Designing a helical minibinder against an AMP-binding enzyme C-terminal domain

The chemical problem at this site was how to cover exposed hydrophobic side chains while also satisfying the charges and backbone groups scattered among them. Burying a nonpolar patch is generally favorable, but a polar group that loses its water needs a new partner at the right distance and angle. The target was an AMP-binding enzyme C-terminal domain-containing protein from rosids, and the binder was an 85-residue helical miniprotein.

Target sequence: MSSLYHVPPAELEALLLNHPDILDAAVIPFPDKEAGQCPMAYISRKPESDLSQKQVINFISEQVAPYKKIRKVAFIDSIPKTPSGKILRKDLIKLASSKL

Starting binder: NRERIKRAIRKRLLALIDAMNEYEDKKEKLSIEEQIKLSEKQYAKAAKVLREMRASGLGSPLAISYARNQMANHARRIRRLRAAQ

This is the structural model for those sequences.
């Protein structure tokens, strides 16, 4: 019963990119005790930005229904992508997990 | 034993992500000296998980890069904070 699978990652990614300090964003499923999975965001932010996890989560929660809220953030220097620009979600999931 | 090592690495990577977020959430409330100490602690955590990934061969390229970048970022941050004292 995960609410993440009723919300495409692209919707949350597009909202995140509206933030002036966010350069790039990727959303993946992350384990949740209650729902099984919830959204997690990887954020590439401007150099010198003091944008925090709390601020990112609040920014999204003001714009979405409660079940779409992001539960965890990781700040990363760059979002891994293919040469054509597609986000390597499998690699990001592996970073947050001991499995592949 | 291999699976135990994988789980330990996963826990340390997740803890590193959580610790970075804790640092970022709190740093504005900390003195420069406290920020330096916390950054030194984060650097050490990143270095430890990097050493374990390398010793075991069980870290993905992205996980290794993440830990190295966190070490570099905190080293740079410590230098800036010491210059500001």
């Amino acid at each position: 019963m995960s609410s993440l699978y009723h919300v495409p990652p692209a919707e949350l990614e597009a909202l995140l990119l509206n933030h002036p300090d966010i350069l790039d964003a990727a959303v993946i499923p992350f384990p949740d005790k209650e729902a099984g999975q919830c959204p997690m965001a990887y954020i590439s932010r401007k150099p010198e930005s003091d944008l925090s996890q709390k601020q990112v989560i609040n920014f999204i929660s003001e714009q979405v229904a409660p079940y779409k809220k992001i539960r965890k953030v990781a700040f990363i220097d760059s979002i891994p992508k293919t040469p054509s620009g597609k986000i390597l979600r499998k690699d990001l999931i592996k970073l947050a997990s001991s499995k592949l | 034993n291999r699976e135990r090592i994988k789980r330990a690495i996963r826990k340390r990577l997740l803890a590193l992500i959580d610790a970075m977020n804790e640092y970022e959430d709190k740093k504005e409330k900390l003195s420069i000296e406290e920020q330096i100490k916390l950054s030194e602690k984060q650097y050490a955590k990143a270095a430890k998980v990097l050493r374990e990934m390398r010793a075991s061969g069980l870290g993905s390229p992205l996980a290794i890069s993440y830990a190295r970048n966190q070490m570099a970022n905190h080293a740079r941050r410590i230098r800036r904070l010491r210059a500001a004292q």

All structures and binding outcomes here were computed predictions, and none was measured at the bench. Each design was made from the best design so far and compared with it, and changes were carried forward only when predicted binding improved.

Design 1. The changes were L62V and R80Y, both in the binder's third helix. L62 sat against target P80, D91, L92 and L95, while R80 only grazed target E48. The result was likely a poorer binder than the starting design. V62 kept P80 and D91 but lost both target leucines, and Y80 found no lasting partner. Valine was probably too short to cover the hydrophobic patch, although the two changes were not tested separately.

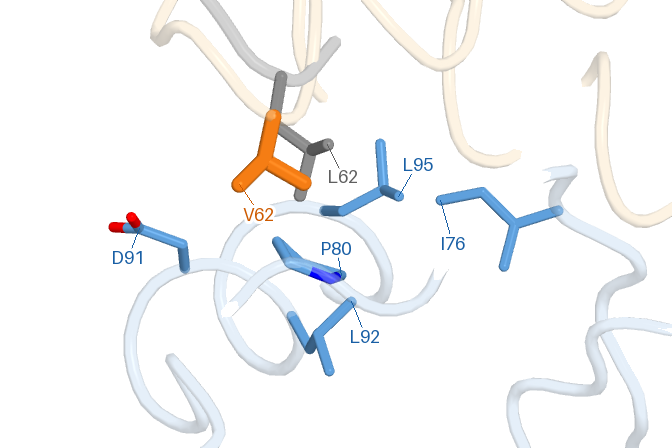
Binder L62V near target I76, P80, D91, L92 and L95, with the old side chain in gray, the new one in orange and target residues in blue. Each close-up shows one of several predicted models, with close polar atoms joined by dashes; the description keeps to bonds found in a majority of the models.

Design 2. K6N and R10Y altered the binder's first helix, where K6 had no regular contact with the target and R10 rested against target S97. This binder was predicted to match the starting design. N6 stayed out of the interface, and Y10 lay against target K94 and L95. One large side chain seemed to have replaced another, trading a loop contact for helix contacts of similar value.

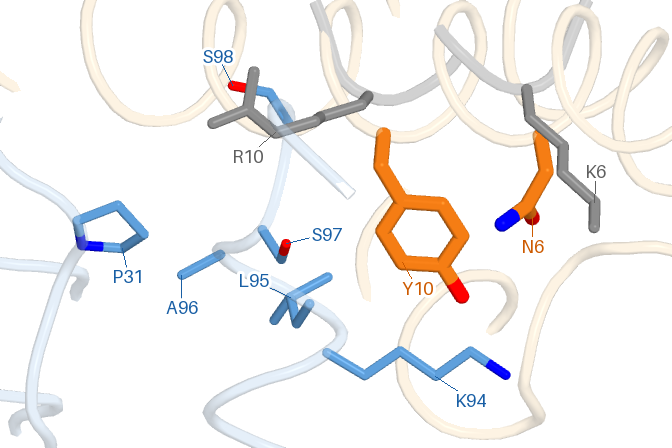
Binder R10Y and K6N, shown with target P31 and the stretch from K94 to S98.

Design 3. N21K and E24W replaced two polar residues in the first helix. N21 hydrogen-bonded to target Q53 and the backbone of target V73, while E24 formed a salt bridge with target R45 and touched S52. The predicted result was a large loss of binding. The binder could no longer be placed reliably, so its new contacts were unknown. Either change could have been responsible, since lysine cannot reproduce an amide's hydrogen bonding and tryptophan puts neutral bulk where a charge pair had been.

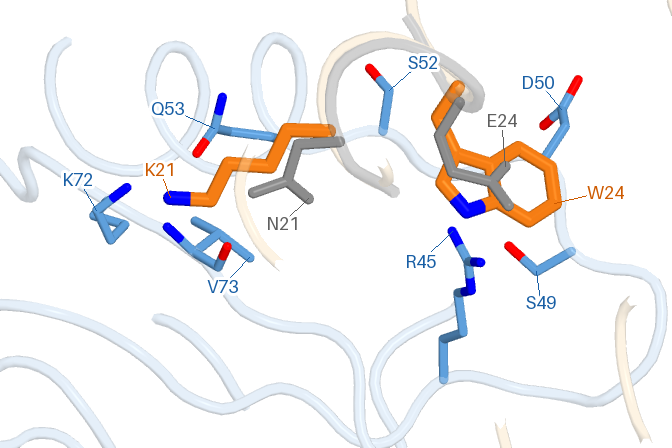
Binder N21K and E24W overlaid on the earlier design's pose, near target R45, S52, Q53 and V73.

Design 4. N21Q came alone, adding one methylene to the side chain that linked target Q53 and the V73 backbone. With it introduced, binding was predicted to weaken sharply, and again no dependable bound arrangement emerged. Because glutamine retains the amide, the likely issue was geometry: asparagine held that group at a distance that suited both partners. The longer lysine in design 3 would have faced a similar problem.

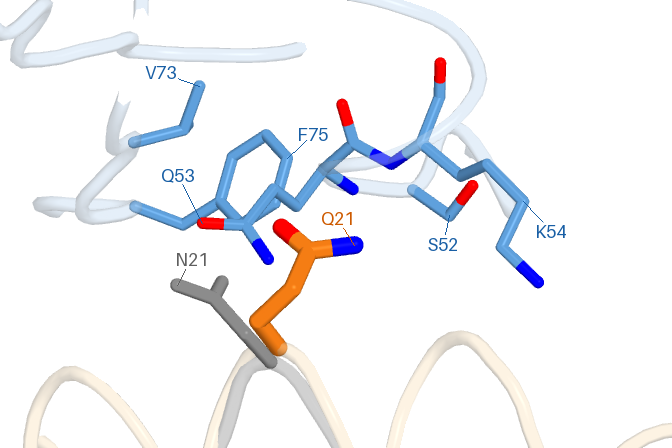
Binder N21Q overlaid on the earlier design's pose, near target Q53, K54, V73 and F75.

Design 5. E28D shortened a first-helix residue outside the interface, and N69Q lengthened a third-helix residue that hydrogen-bonded to target D77. With these changes, predicted binding held steady. D28 remained uninvolved, while Q69 bonded to the backbone of target F75 and D77 and leaned on I76 and D77. This position apparently had room for either amide, but the new contacts brought no clear gain.

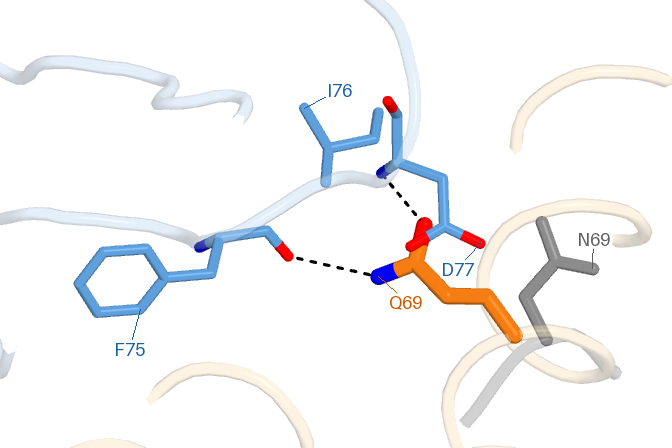
Binder N69Q beside target F75, I76 and D77.

Design 6. N69Q was next paired with K27R in the first helix. K27 had only brushed target D50, and N69 had its hydrogen bond to target D77. The model indicated a stronger interface, making this the best design so far, and both changes were kept. R27 lay against D50, forming a salt bridge and a hydrogen bond to its backbone, although it also approached the positive target R45. Q69 bonded to the D77 backbone. Arginine's broad, hydrogen-bonding guanidinium group was a plausible source of the gain given design 5, but K27R was never tested alone.

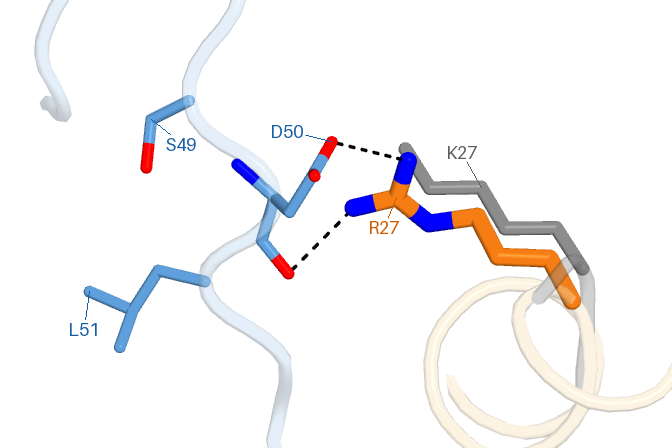
Binder K27R beside target S49, D50 and L51.

Design 7. K11R exchanged one positive residue for another at a first-helix position with no persistent target contact. The design was likely on par with the best design so far. R11 did not engage the target either, which presumably explained why the swap mattered so little.

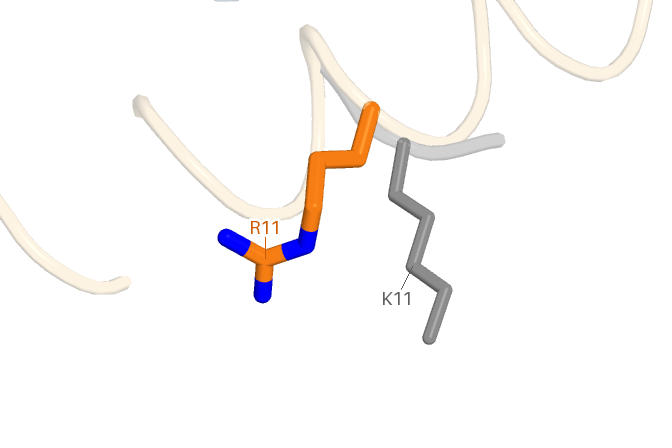
Binder K11R, with no target residue near enough to be drawn.

Design 8. D25T and L62Y changed the first and third helices together. D25 touched target K54 and hydrogen-bonded to its backbone, and L62 covered target P80, D91, L92 and L95. This binder was predicted to fall far short of the best design so far, and its placement was too uncertain to read contacts from. Tyrosine may have crowded a patch that suited leucine, or threonine may have missed the backbone bond that aspartate accepted. The pair did not distinguish these explanations.

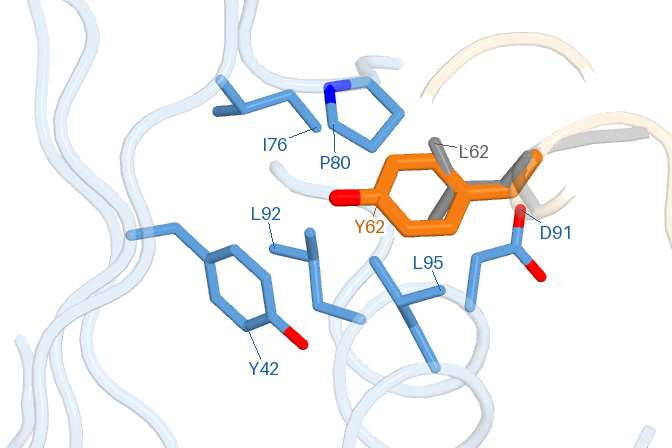
Binder L62Y overlaid on the earlier design's pose, among target Y42, I76, P80, D91, L92 and L95.

Design 9. L13I moved the branch point of a first-helix side chain that made only glancing contact with target L95. The computed result was a large improvement in binding, so L13I joined K27R and N69Q in the best design so far. I13 settled against L95, and binder R10 gained contacts with target A96 and S97, including a hydrogen bond between its own backbone and that of S97. As leucine and isoleucine are isomers, shape was the likely cause: a better fit at L95 may have helped the target's C-terminal tail lie along the helix.

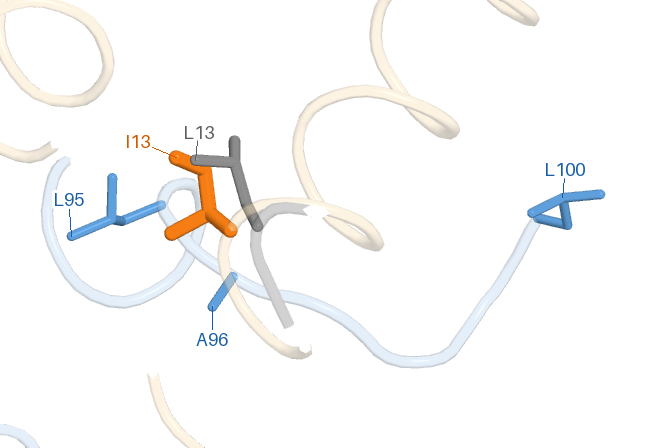
Binder L13I beside target L95, A96 and L100.

Design 10. R7Y and K11L removed two positive side chains that now lay along that tail. Both touched target L100, with R7 hydrogen-bonding to its backbone, and K11 also shared a main-chain hydrogen bond with target S97. With the pair introduced, binding was expected to weaken. Y7 contacted target S98 through L100 and bonded to the S98 backbone, while L11 touched S98. Binder R10 gained a bond to the target K99 backbone but lost its bond to S97, and both R10 and L14 lost target A96. The tail seemed to have adopted a less favorable arrangement, for which neither change could be singled out.

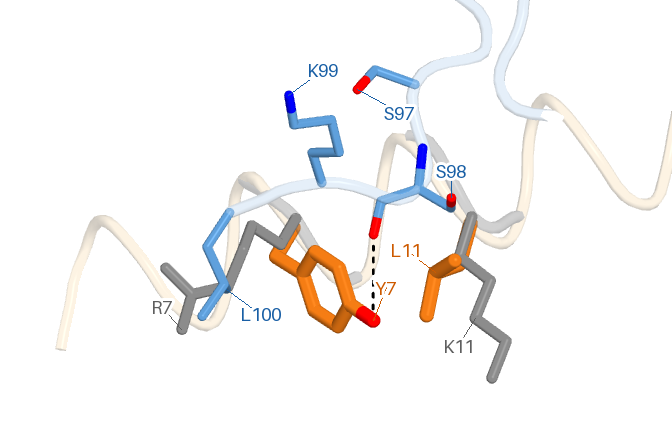
Binder R7Y and K11L along target S97, S98, K99 and L100.

Design 11. Y66F and N73Y were both in the third helix, where Y66 rested on target I76 and N73 skimmed target D77. With these changes, modelled binding stayed about the same. F66 kept I76 and added target L95, Y73 lightly touched target R45, and binder R77 no longer sat close to that like charge. The hydroxyl at position 66 therefore looked dispensable, unless the two changes offset each other.

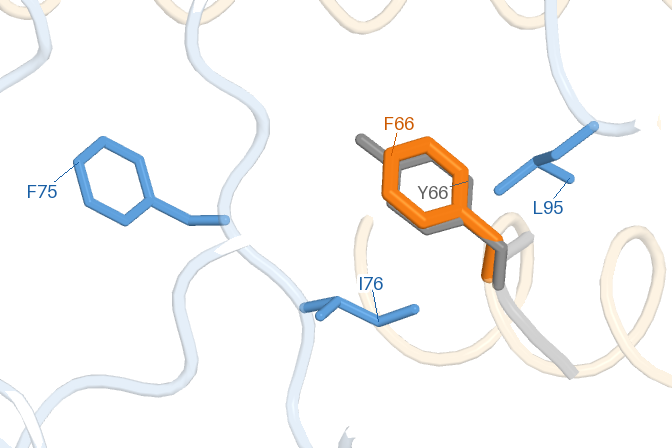
Binder Y66F near target F75, I76 and L95.

Design 12. K11R was tried again, now that K11 touched target L100 and shared a backbone bond with target S97. The model suggested that the interface was about as strong as before. R11 preserved the S97 bond and lay along target S98, K99 and L100, while binder R27 lost its close packing with target D50. Either long, basic residue appeared adequate, and K11 was retained.

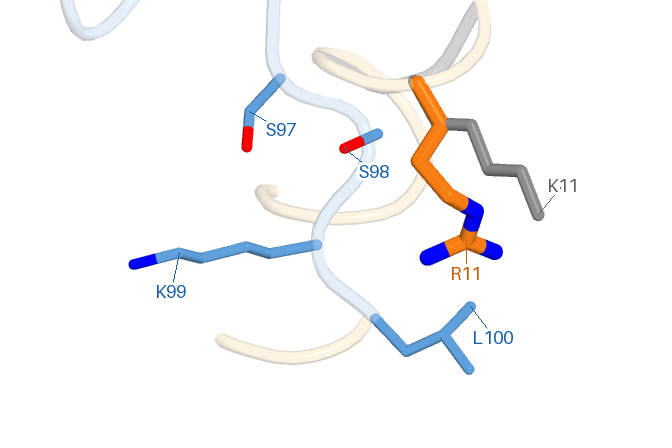
Binder K11R beside target S97, S98, K99 and L100.

Design 13. R10Q was combined with K11R. R10 stretched along target K94, L95, A96 and S97, K11 touched target L100, and both had backbone bonds to S97. The result was likely a much poorer binder than the best design so far. Q10 made only marginal contact with target K94, S97 and K99, R11 touched S98, and both bonds to S97 were gone. Since K11R alone had been neutral, suspicion fell on R10Q.

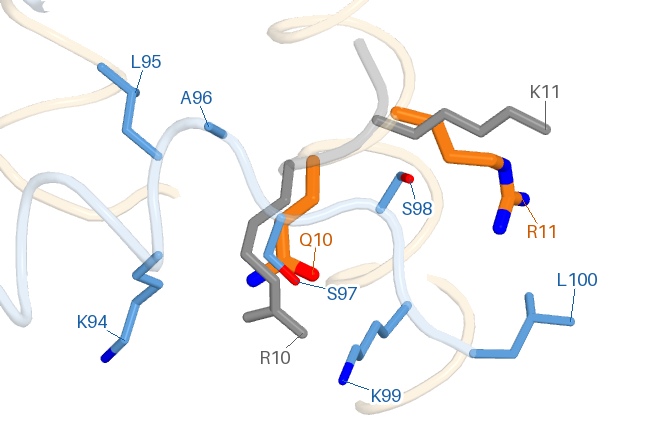
Binder R10Q and K11R with the target segment from K94 to L100.

Design 14. Here R10Q, replacing the same contacts from target K94 to S97, came with I78V at a third-helix position that had no regular target partner. This binder was predicted to underperform the best design so far by a wide margin. Q10 merely grazed target K94, S97 and L100, and V78 stayed out of the interface. The shared change was again the likelier cause, though I78V might have affected the binder's own packing.

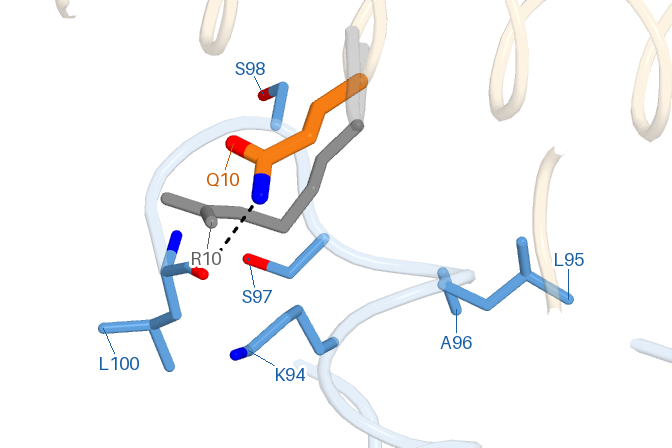
Binder R10Q near target K94, L95, A96, S97, S98 and L100.

Design 15. R10Q was then made alone, removing only the arginine that ran along target K94 to S97. The predicted result was a large loss of binding, so this change was enough to account for the previous two outcomes. Q10 had only faint contacts with target K94, L95, S97 and K99, and no backbone bond to S97. Tyrosine had been tolerated in design 2, suggesting that a large contact surface mattered more than charge, although that comparison predated L13I.

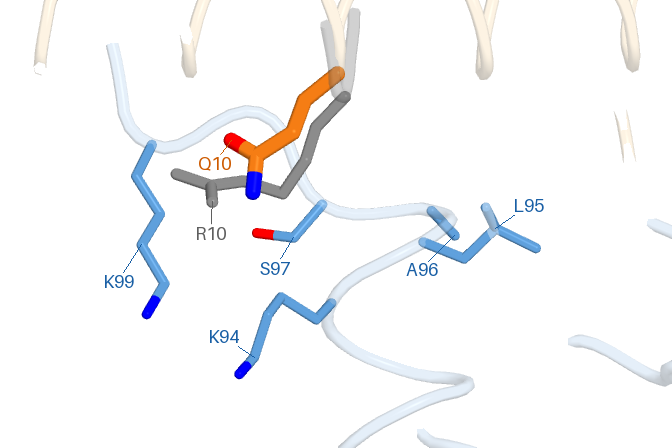
Binder R10Q near target K94, L95, A96, S97 and K99.

Design 16. Q69D and N73S changed two third-helix residues facing target D77. Q69 touched it and bonded to its backbone, whereas N73 hardly reached it. With both introduced, binding was predicted to weaken greatly. D69 placed its negative charge beside D77 without the backbone bond, and S73 made no stable contact. Binder D25 gained a hydrogen bond to target Q53, but R10 lost target A96 and its bond to S97. Repulsion between the carboxylates was the simplest explanation, though N73S may have contributed.

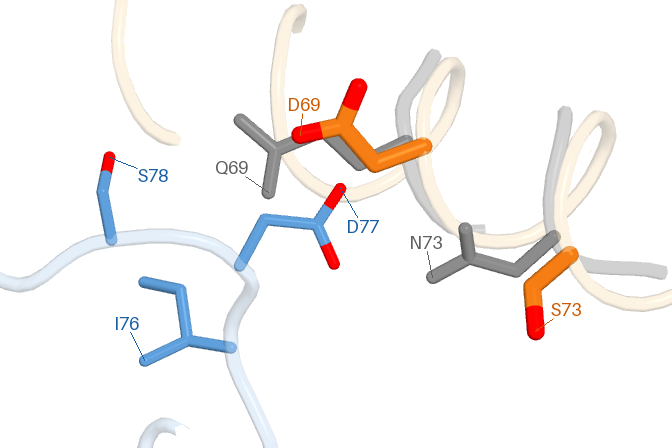
Binder Q69D and N73S beside target I76, D77 and S78.

The best design overall was design 9, which carried L13I, K27R and N69Q. It was predicted to bind far better than the start, with a confidently modelled interface.

Final binder: NRERIKRAIRKRILALIDAMNEYEDKREKLSIEEQIKLSEKQYAKAAKVLREMRASGLGSPLAISYARQQMANHARRIRRLRAAQ

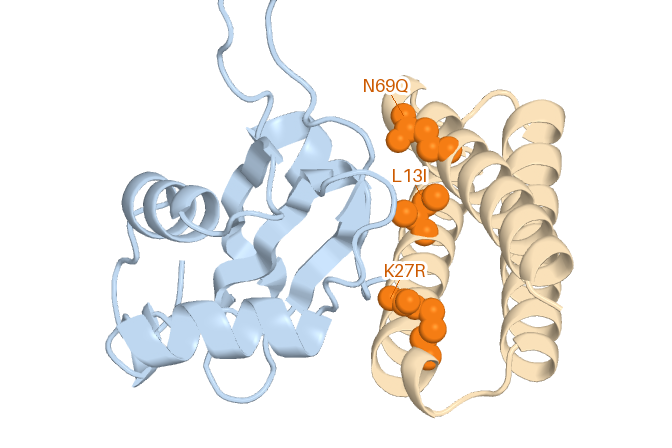
The final complex, with the target in pale blue, the binder in pale orange and the side chains changed by L13I, K27R and N69Q as orange spheres.

Taken together, the predictions favored a first helix with a well-fitted hydrophobic middle: I13 against target L95, L14 against target F30 and A96, and I17 against target A74. Along the target's tail they favored a large side chain at binder position 10, arginine in the final design, flanked by R7 and either lysine or arginine at 11. The polar stretch called for a short amide, N21, between target Q53 and V73. Around it, binder D18, E24 and R27 paired with target K72, R45 and D50 respectively, and binder D25 bonded to the target K54 backbone. Binder L14, I17 and D18 were never varied, so their roles rested on modelled contacts alone.

On the third helix, the predictions favored leucine at 62 for target L92 and L95, an aromatic ring at 66 for target I76, and a neutral amide at 69 for target D77. The clearest things to avoid were lengthening N21 and replacing R10 with glutamine. Paired changes also argued, less directly, against a smaller or bulkier residue at 62, an acid facing target D77, and giving up the acids at binder positions 24 and 25 or the basic pair at 7 and 11.